# Minibinder design against Psychromicrobium lipoprotein LpqN

Target sequence: MTVSRFPSAQFPGFPSVSVEVPEGWLPRAVQDTLAAWVRPEESGEFASNLVLSITRLATPRSLAEATESIEQATSQLNEVELFDSVDVTLNGQDWHVHEYVFVHPQVGTLIQVMAVASIQSGEFTDTVQLTGSISPANQERDVDAVRDIIRSAEVTVYSA

Starting minibinder: MRPAYKITVKLTDELKEKLKEEVGIDDLEDAYIQFIIFRDEDIYLYPFQIYNGGEPIELDEEQYQLAFYLVMSVDGPDGEAEIEELDEQ

Structure prediction before any mutation:
Amino acid sequence: MTVSRFPSAQFPGFPSVSVEVPEGWLPRAVQDTLAAWVRPEESGEFASNLVLSITRLATPRSLAEATESIEQATSQLNEVELFDSVDVTLNGQDWHVHEYVFVHPQVGTLIQVMAVASIQSGEFTDTVQLTGSISPANQERDVDAVRDIIRSAEVTVYSA
Amino acid sequence: MRPAYKITVKLTDELKEKLKEEVGIDDLEDAYIQFIIFRDEDIYLYPFQIYNGGEPIELDEEQYQLAFYLVMSVDGPDGEAEIEELDEQ
């Protein structure tokens, strides 16, 4: 009997994403995300945050295809206004970053900065998303902070 | 019927230490992690449970999320595993 390992080529680990967060940002566990960082607010108001999500897909998907799908979803948001959309290479990884504002039905107006990468992990395609959410009250402080956190992102991909 | 896999991963001392330090899970003398890996349409899902002494341990939501990322990421410890393909019932 051959000893198997996990992770392995058949079941690779998820890409690891590390970021540098500024003072005042704390890691948190957030439902349906792999990782999150939050800038706590004393008043109980909406706290600026950045979340990491990874979706493992059975079929190949290029960054352009992942971007098209995500931008189509963004266009459906209530009263959305797109500010910027750009492809960048950050620390050796290609990302698509788009920024927009929309009206969330429960929270109100939110600014989002979303970075998307499409990563081949063995036979799988892993769509990696870093999504920053900021209320307009904190935009002067936290939009640039989120951009800097995303710019610091380093991705490690499973290698057998 | 969609294929599913059960993966049982024996905890190394290294992984036990990381679970203690990073998640706050202690006293893992005789422990395994068990994943059920299955495909929902095009997306793969990896629900898991940790067993100690043959019994599942209870994880709150924070512990579950931290443990999941620790075990699943490429930076996490790896371990000896047993892989079983499951049939649907």

All structures and binding effects described here are computed, not measured.

## Strands 3 and 4 and their neighbors

Step 1 makes S73N, A81Y and I83V in the starting design, the initial parent. Binder Ser73 grazes target Phe14 and Ser16, Ala81 pairs its backbone with target Ser4 and rests on Arg5, and Ile83 contacts target Ser4 and Phe11. Predicted affinity is far lower, so the parent stays. No reliable complex emerges; tyrosine may be too bulky for the paired strand.

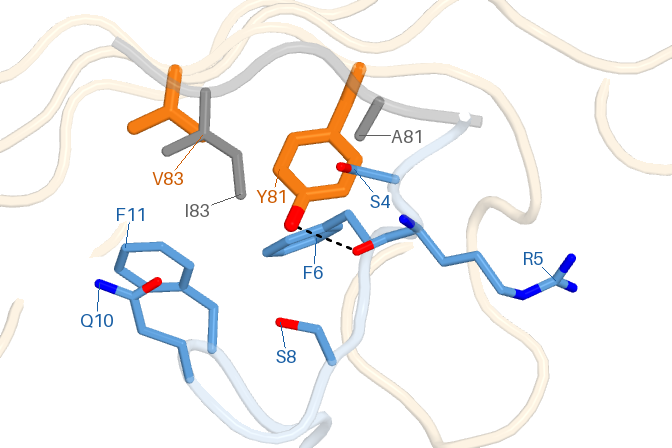
A81Y and I83V near target Ser4, Arg5 and Phe11, with old side chains gray, new ones orange and target residues blue. Here and below, any dashes link polar atoms that lie close in one sampled model; the text counts only contacts that most of the models share.

Step 2 combines R39A, Y46F and E61N. Binder Arg39 touches target Ala58, Glu61 touches target Gln31, and Tyr46 lies against target Phe14 and Arg56, hydrogen bonding to the arginine. The set is expected to reduce affinity sharply and is dropped. The pose becomes uncertain, possibly because phenylalanine lacks the tyrosine hydroxyl.

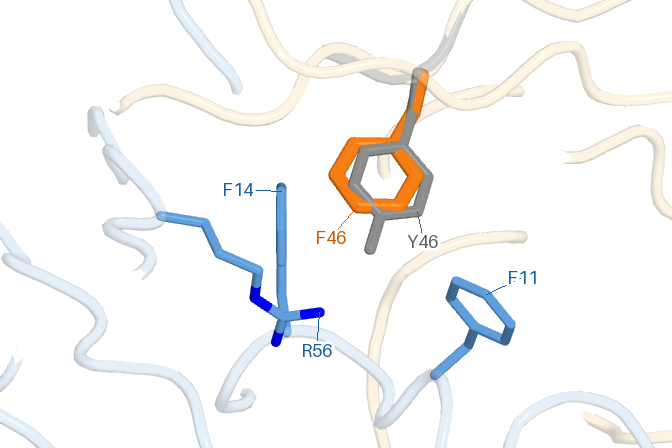
Y46F beside target Phe11, Phe14 and Arg56.

Step 3 joins Y46I and A81Y, at positions facing target Arg56 and Arg5, to V74Y. Binder Val74 bonds to the backbone of target Phe14 and nestles among Gly13, Ser16 and Thr156 to Tyr158. These mutations are predicted to diminish binding greatly and are not kept. With no dependable pose, crowding by the new tyrosines and loss of the old one are both plausible causes.

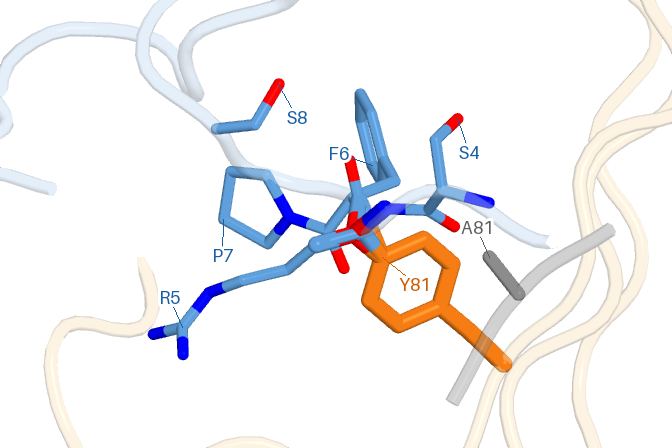
A81Y alongside target Ser4 to Ser8.

In step 4, E62M, D78Y and A81K alter the binder's contact with target Ala29, its salt bridge to Arg5 and its packing on Arg5, respectively. The result is computed to be highly unfavorable, and the parent stands. No clear binding mode remains. Lysine may repel the arginine, though sheer size would better explain the tyrosine variants at position 81 too.

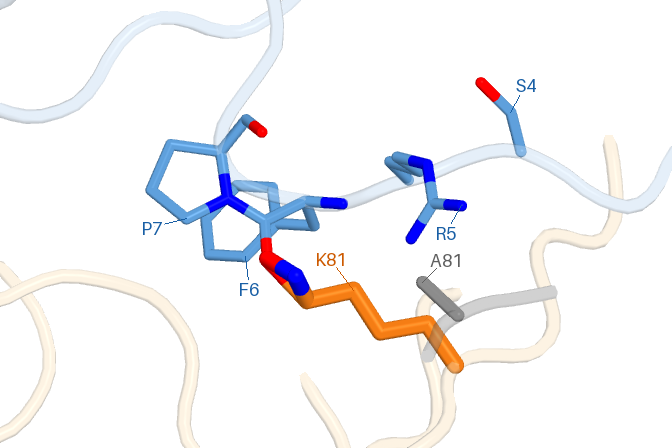
A81K next to target Ser4, Arg5 and Phe6.

Step 5 introduces Y5L, Y46H and S73A. Binder Tyr5 leans on target Phe11, Tyr46 spans target Phe14 and Arg56, and Ser73 is marginal to the interface. Predicted affinity is much lower, the placement is unreliable, and the variant is discarded. Phenylalanine, isoleucine and histidine at position 46 may all lack tyrosine's combination of ring and long polar reach, although each comes with other mutations.

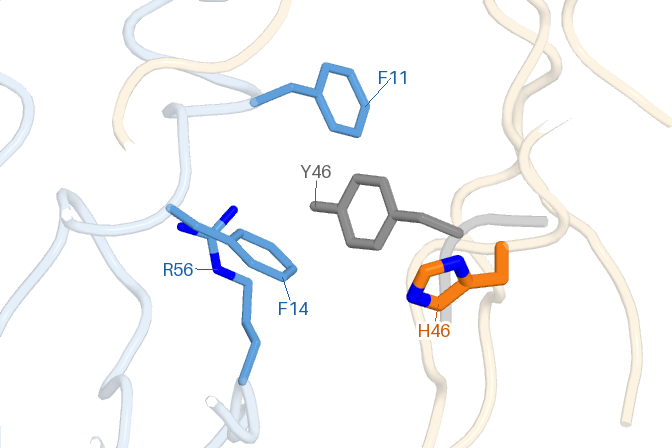
Y46H overlaid on the parent's pose, near target Phe11, Phe14 and Arg56.

## The aspartate-bearing loops

Step 6 shortens side chains with I37V, E61D and D75A. Binder Ile37 contacts target Phe11, Glu61 meets target Gln31, and Asp75 hydrogen bonds to target Ser16. This is expected to reduce affinity and is not adopted. None of the replacements keeps a stable contact. Binder Ser73 settles against target Ser16, but Arg39 leaves target Ala58, and Val74 loses target Thr156 and its backbone bond to Phe14. The loop probably shifts once Asp75 no longer holds it.

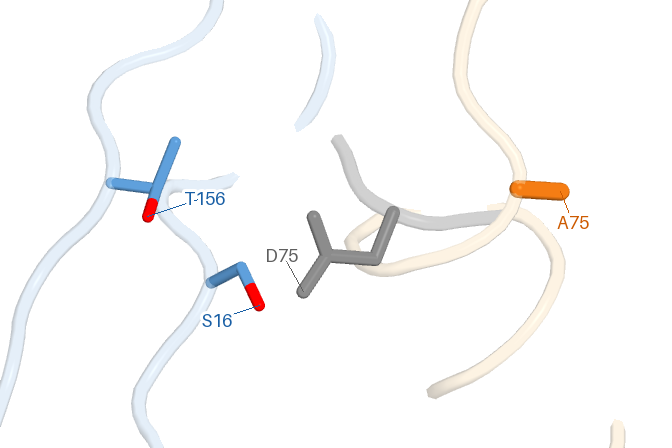
D75A near target Ser16 and Thr156.

Step 7 brings D42Q, I43N and D78S. Binder Asp42 touches target Leu57 and hydrogen bonds with Ala58 and Thr59, Ile43 sits on target Thr55, and Asp78 pairs with target Arg5. A steep loss of binding is predicted, leaving the parent in place. The complex is poorly defined; glutamine may fit the short aspartate's bonding geometry badly, and asparagine offers less nonpolar surface than isoleucine.

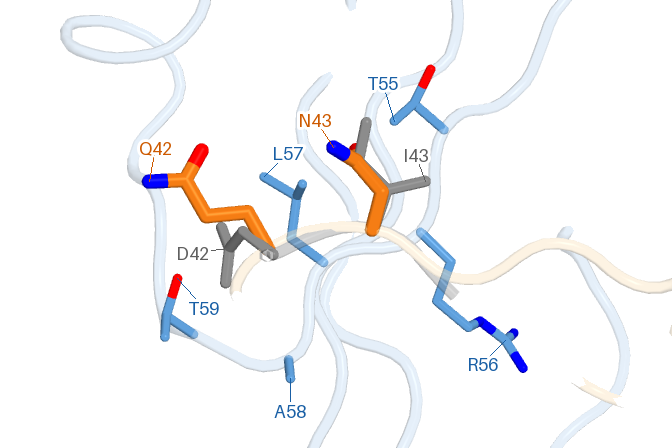
D42Q and I43N along target Thr55 to Thr59.

Step 8 tries I7F, D42E and D78M. Binder Ile7 contacts target Phe6 and Phe11, while the aspartates engage target Thr59 and Arg5 as above. The combination is computed to be very unfavorable and is set aside. Again there is no trustworthy pose. Glutamate preserves the charge at position 42, so any harm there probably comes from its extra length.

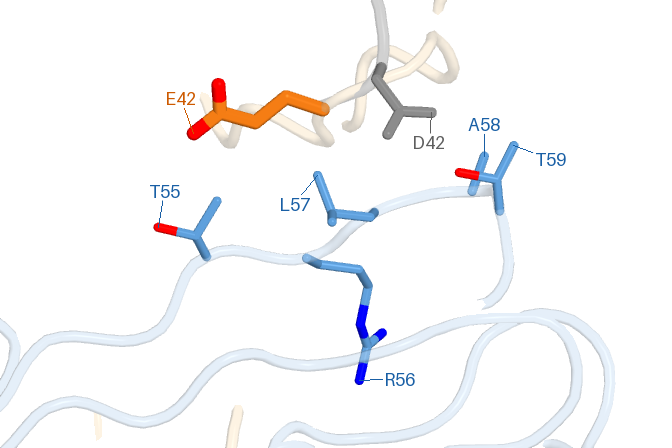
D42E facing target Leu57, Ala58 and Thr59.

## The central sheet and helix 2

Step 9 replaces aromatic residues through F35L, Y44I and Y69N. Binder Phe35 rests on target Phe6. Tyr44 pairs its backbone with target Arg56 and covers Arg56 to Ala58 and Phe124. Tyr69 contacts target Leu34 and Leu52 and bonds to the backbone of Val17. The mutations are predicted to boost binding greatly, and this variant becomes the parent.

Binder Leu35 and Ile44 preserve their predecessors' contacts, apart from target Leu57. Asn69 still touches target Leu34 and now hydrogen bonds to its backbone. Elsewhere, binder Gln65 gains bonds to the backbone of target Asp32 and Thr33, and Asp42 gains a salt bridge to target Arg61. Smaller side chains may let helix 2 seat better, and isoleucine suits a strand, but the individual contributions cannot be separated.

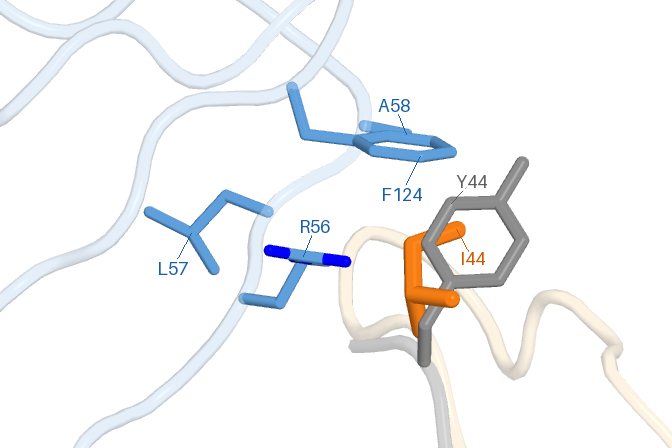
Y44I against target Arg56, Leu57, Ala58 and Phe124.

Step 10 applies Q65H, M72Q and G76Y to the new parent. Binder Gln65 touches target Gln31 besides making those backbone bonds, Met72 lies against target Phe6 and Phe14 and bonds to the latter's backbone, and Gly76 brushes target Pro7. Predicted affinity falls drastically, so none is retained. No convincing complex is found. A polar amide probably suits the phenylalanine surface less well than methionine does.

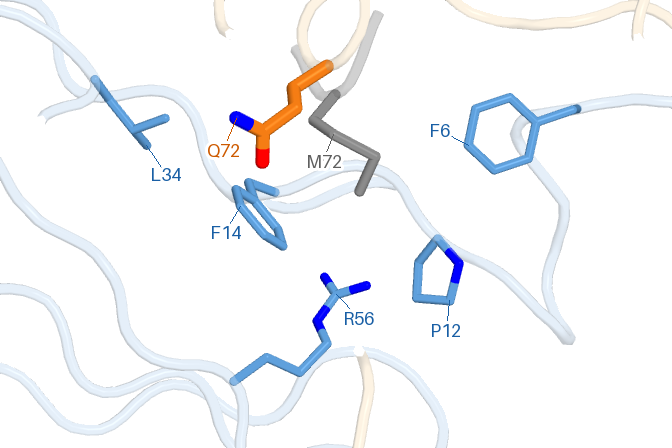
M72Q superimposed on the parent's pose, near target Phe6, Phe14 and Leu34.

Step 11 consists of Q65L, S73T and D75E. Binder Gln65 bonds to target Asp32 and Thr33, Ser73 skims target Gly13 and Phe14, and Asp75 now only skims target Pro7. Predicted affinity is lower, and the parent is unchanged. Leu65 contacts target Ala29 instead, while Thr73 and Glu75 stay peripheral. Binder Val74 gains target Pro15, but Leu66 and Asn69 lose their packing on target Ala29 and Leu34. Helix 2 likely loosens without the glutamine's hydrogen bonds.

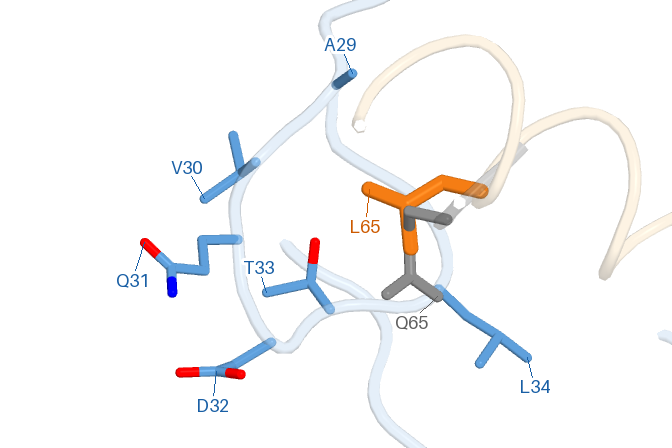
Q65L beside target Ala29 to Leu34.

## Loops and strands around the target's N-terminal segment

Step 12 makes V9F, D42E and P77I. Binder Val9 and Pro77 both contact target Phe6, and Asp42 engages target Leu57 to Thr59 and Arg61. The changes are expected to reduce affinity substantially and are rejected. Phe9 still meets target Phe6, but Ile77 hardly does. Glu42 keeps bonds to target Ala58 and Thr59, yet loses its packing, the Thr59 backbone bond and the salt bridge, again suggesting that it is too long. Binder Val74 also loses target Thr156, Val157 and its bond to Phe14.

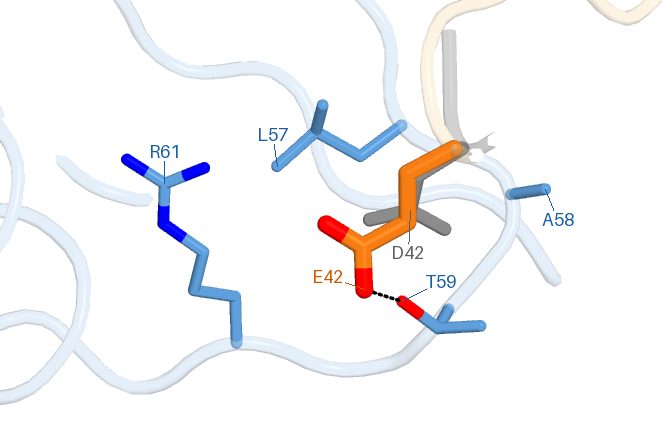
D42E near target Leu57, Ala58, Thr59 and Arg61.

Step 13 combines I37V, P47T and V74P. Binder Ile37 touches target Phe11, Pro47 has no lasting target contact, and Val74 bonds to target Phe14 while touching Ser16 and Thr156 to Tyr158. This set is expected to enhance affinity and becomes the parent. Val37 still reaches target Phe11, and Thr47 stays off the interface. Pro74, which has no backbone NH, gives up the hydrogen bond and lies against target Phe14, Pro15, Ser16 and Thr156. Binder Asp42 loses target Arg61, and Met72 loses target Phe6. The contacts do not explain the gain; a stiffer loop or a more regular strand 3 might.

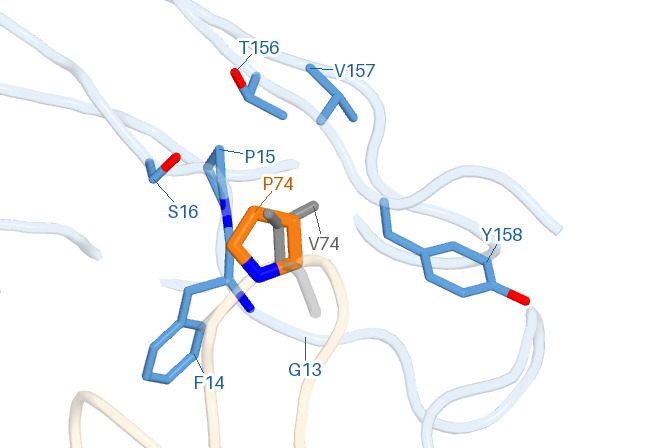
V74P among target Phe14, Pro15, Ser16 and Thr156.

Step 14 introduces D78M, E80N and I83V. Binder Asp78 makes a salt bridge to target Arg5 and backbone bonds with Arg5 and Phe6, Glu80 touches target Val3, and Ile83 touches target Phe11. They are predicted to diminish binding severely and are not carried forward. The pose is too uncertain to show why, though shortening Ile83, as in step 1, could weaken packing on the target's ring.

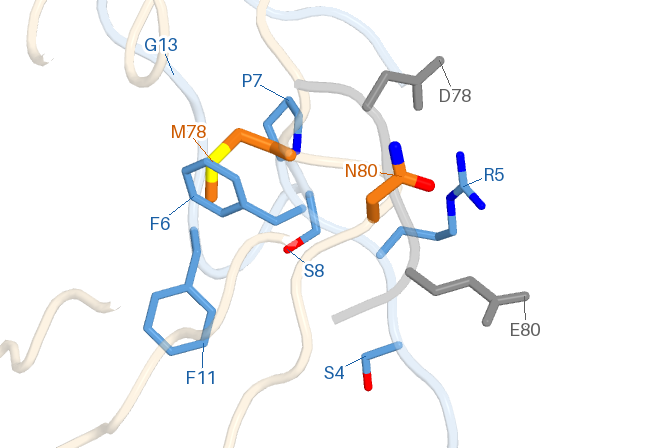
D78M and E80N laid onto the parent's pose, near target Ser4, Arg5 and Phe6.

## The binder's interior and the loop after helix 2

Step 15 makes L15F, F48H and V71I. Binder Leu15 and Phe48 have no persistent target contacts, and Val71 only grazes target Phe6. Predicted affinity is higher, making this variant the parent. The replacements remain just as peripheral, while binder Met72 regains target Phe6 and Glu82 loses target Met1. The effect is probably indirect, perhaps through repacking within the binder.

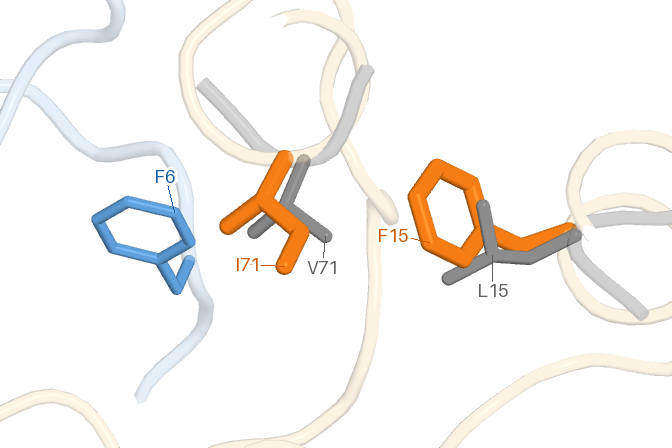
V71I and L15F, shown with target Phe6.

Step 16 tests P74V, D78A and G79A. Binder Pro74 contacts target Pro15, Ser16, Thr156 and Val157, Asp78 engages target Arg5 and Phe6, and Gly79 pairs with the backbone of target Phe6. Predicted affinity is essentially unchanged, and the parent is kept. Val74 recovers its bond to target Phe14, and both alanines preserve the backbone bonds. The salt bridge to target Arg5 disappears, so it seems dispensable here and may not explain the earlier losses involving Asp78.

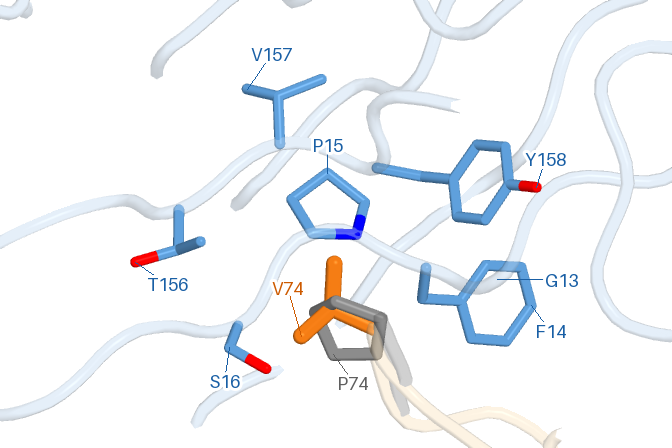
P74V near target Phe14, Ser16 and Thr156 to Tyr158.

## The whole interface

The best design comes from step 15 and carries the mutations of steps 9, 13 and 15. Its predicted affinity is far higher than the starting design's, and its modelled interface is confident.

Final sequence: MRPAYKITVKLTDEFKEKLKEEVGIDDLEDAYIQLIVFRDEDIILYTHQIYNGGEPIELDEEQYQLAFNLIMSPDGPDGEAEIEELDEQ

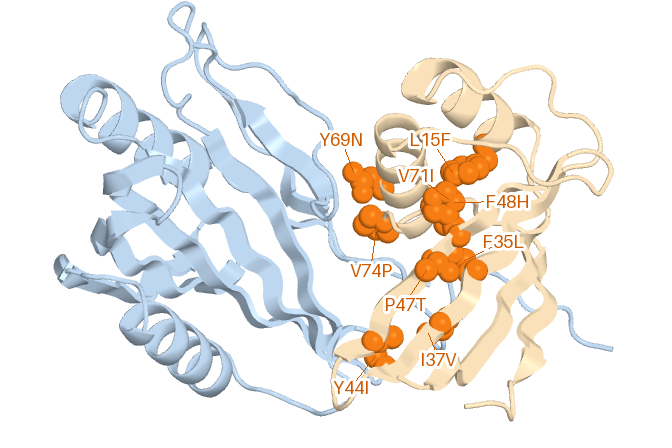
The final complex, with the target pale blue, the binder pale orange and side chains that differ from the start as orange spheres.

The predictions favor nonpolar cover for target Phe6, Phe11 and Phe14, supplied by binder Tyr5, Ile7, Val9, Leu35, Phe68, Met72, Pro77 and Ile83. They also favor backbone pairing on both sides: binder positions 78 to 81 with target Ser4 to Phe6, and positions 42 to 44 with target Arg56 to Ala58.

The preferred polar groups are a short aspartate at binder position 42 for target Thr59 and Arg61, tyrosine at 46 for target Arg56, and the amides of Gln65 and Asn69 for the backbone of target Asp32 to Leu34. Medium aliphatic residues suit binder positions 35 and 44, and compact proline or valine suits 74.

Since every step combines mutations, these preferences are inferences. The predictions argue against lengthening binder Asp42, replacing Tyr46 or Gln65, making Met72 polar, and placing bulky side chains at 74, 78 or 81.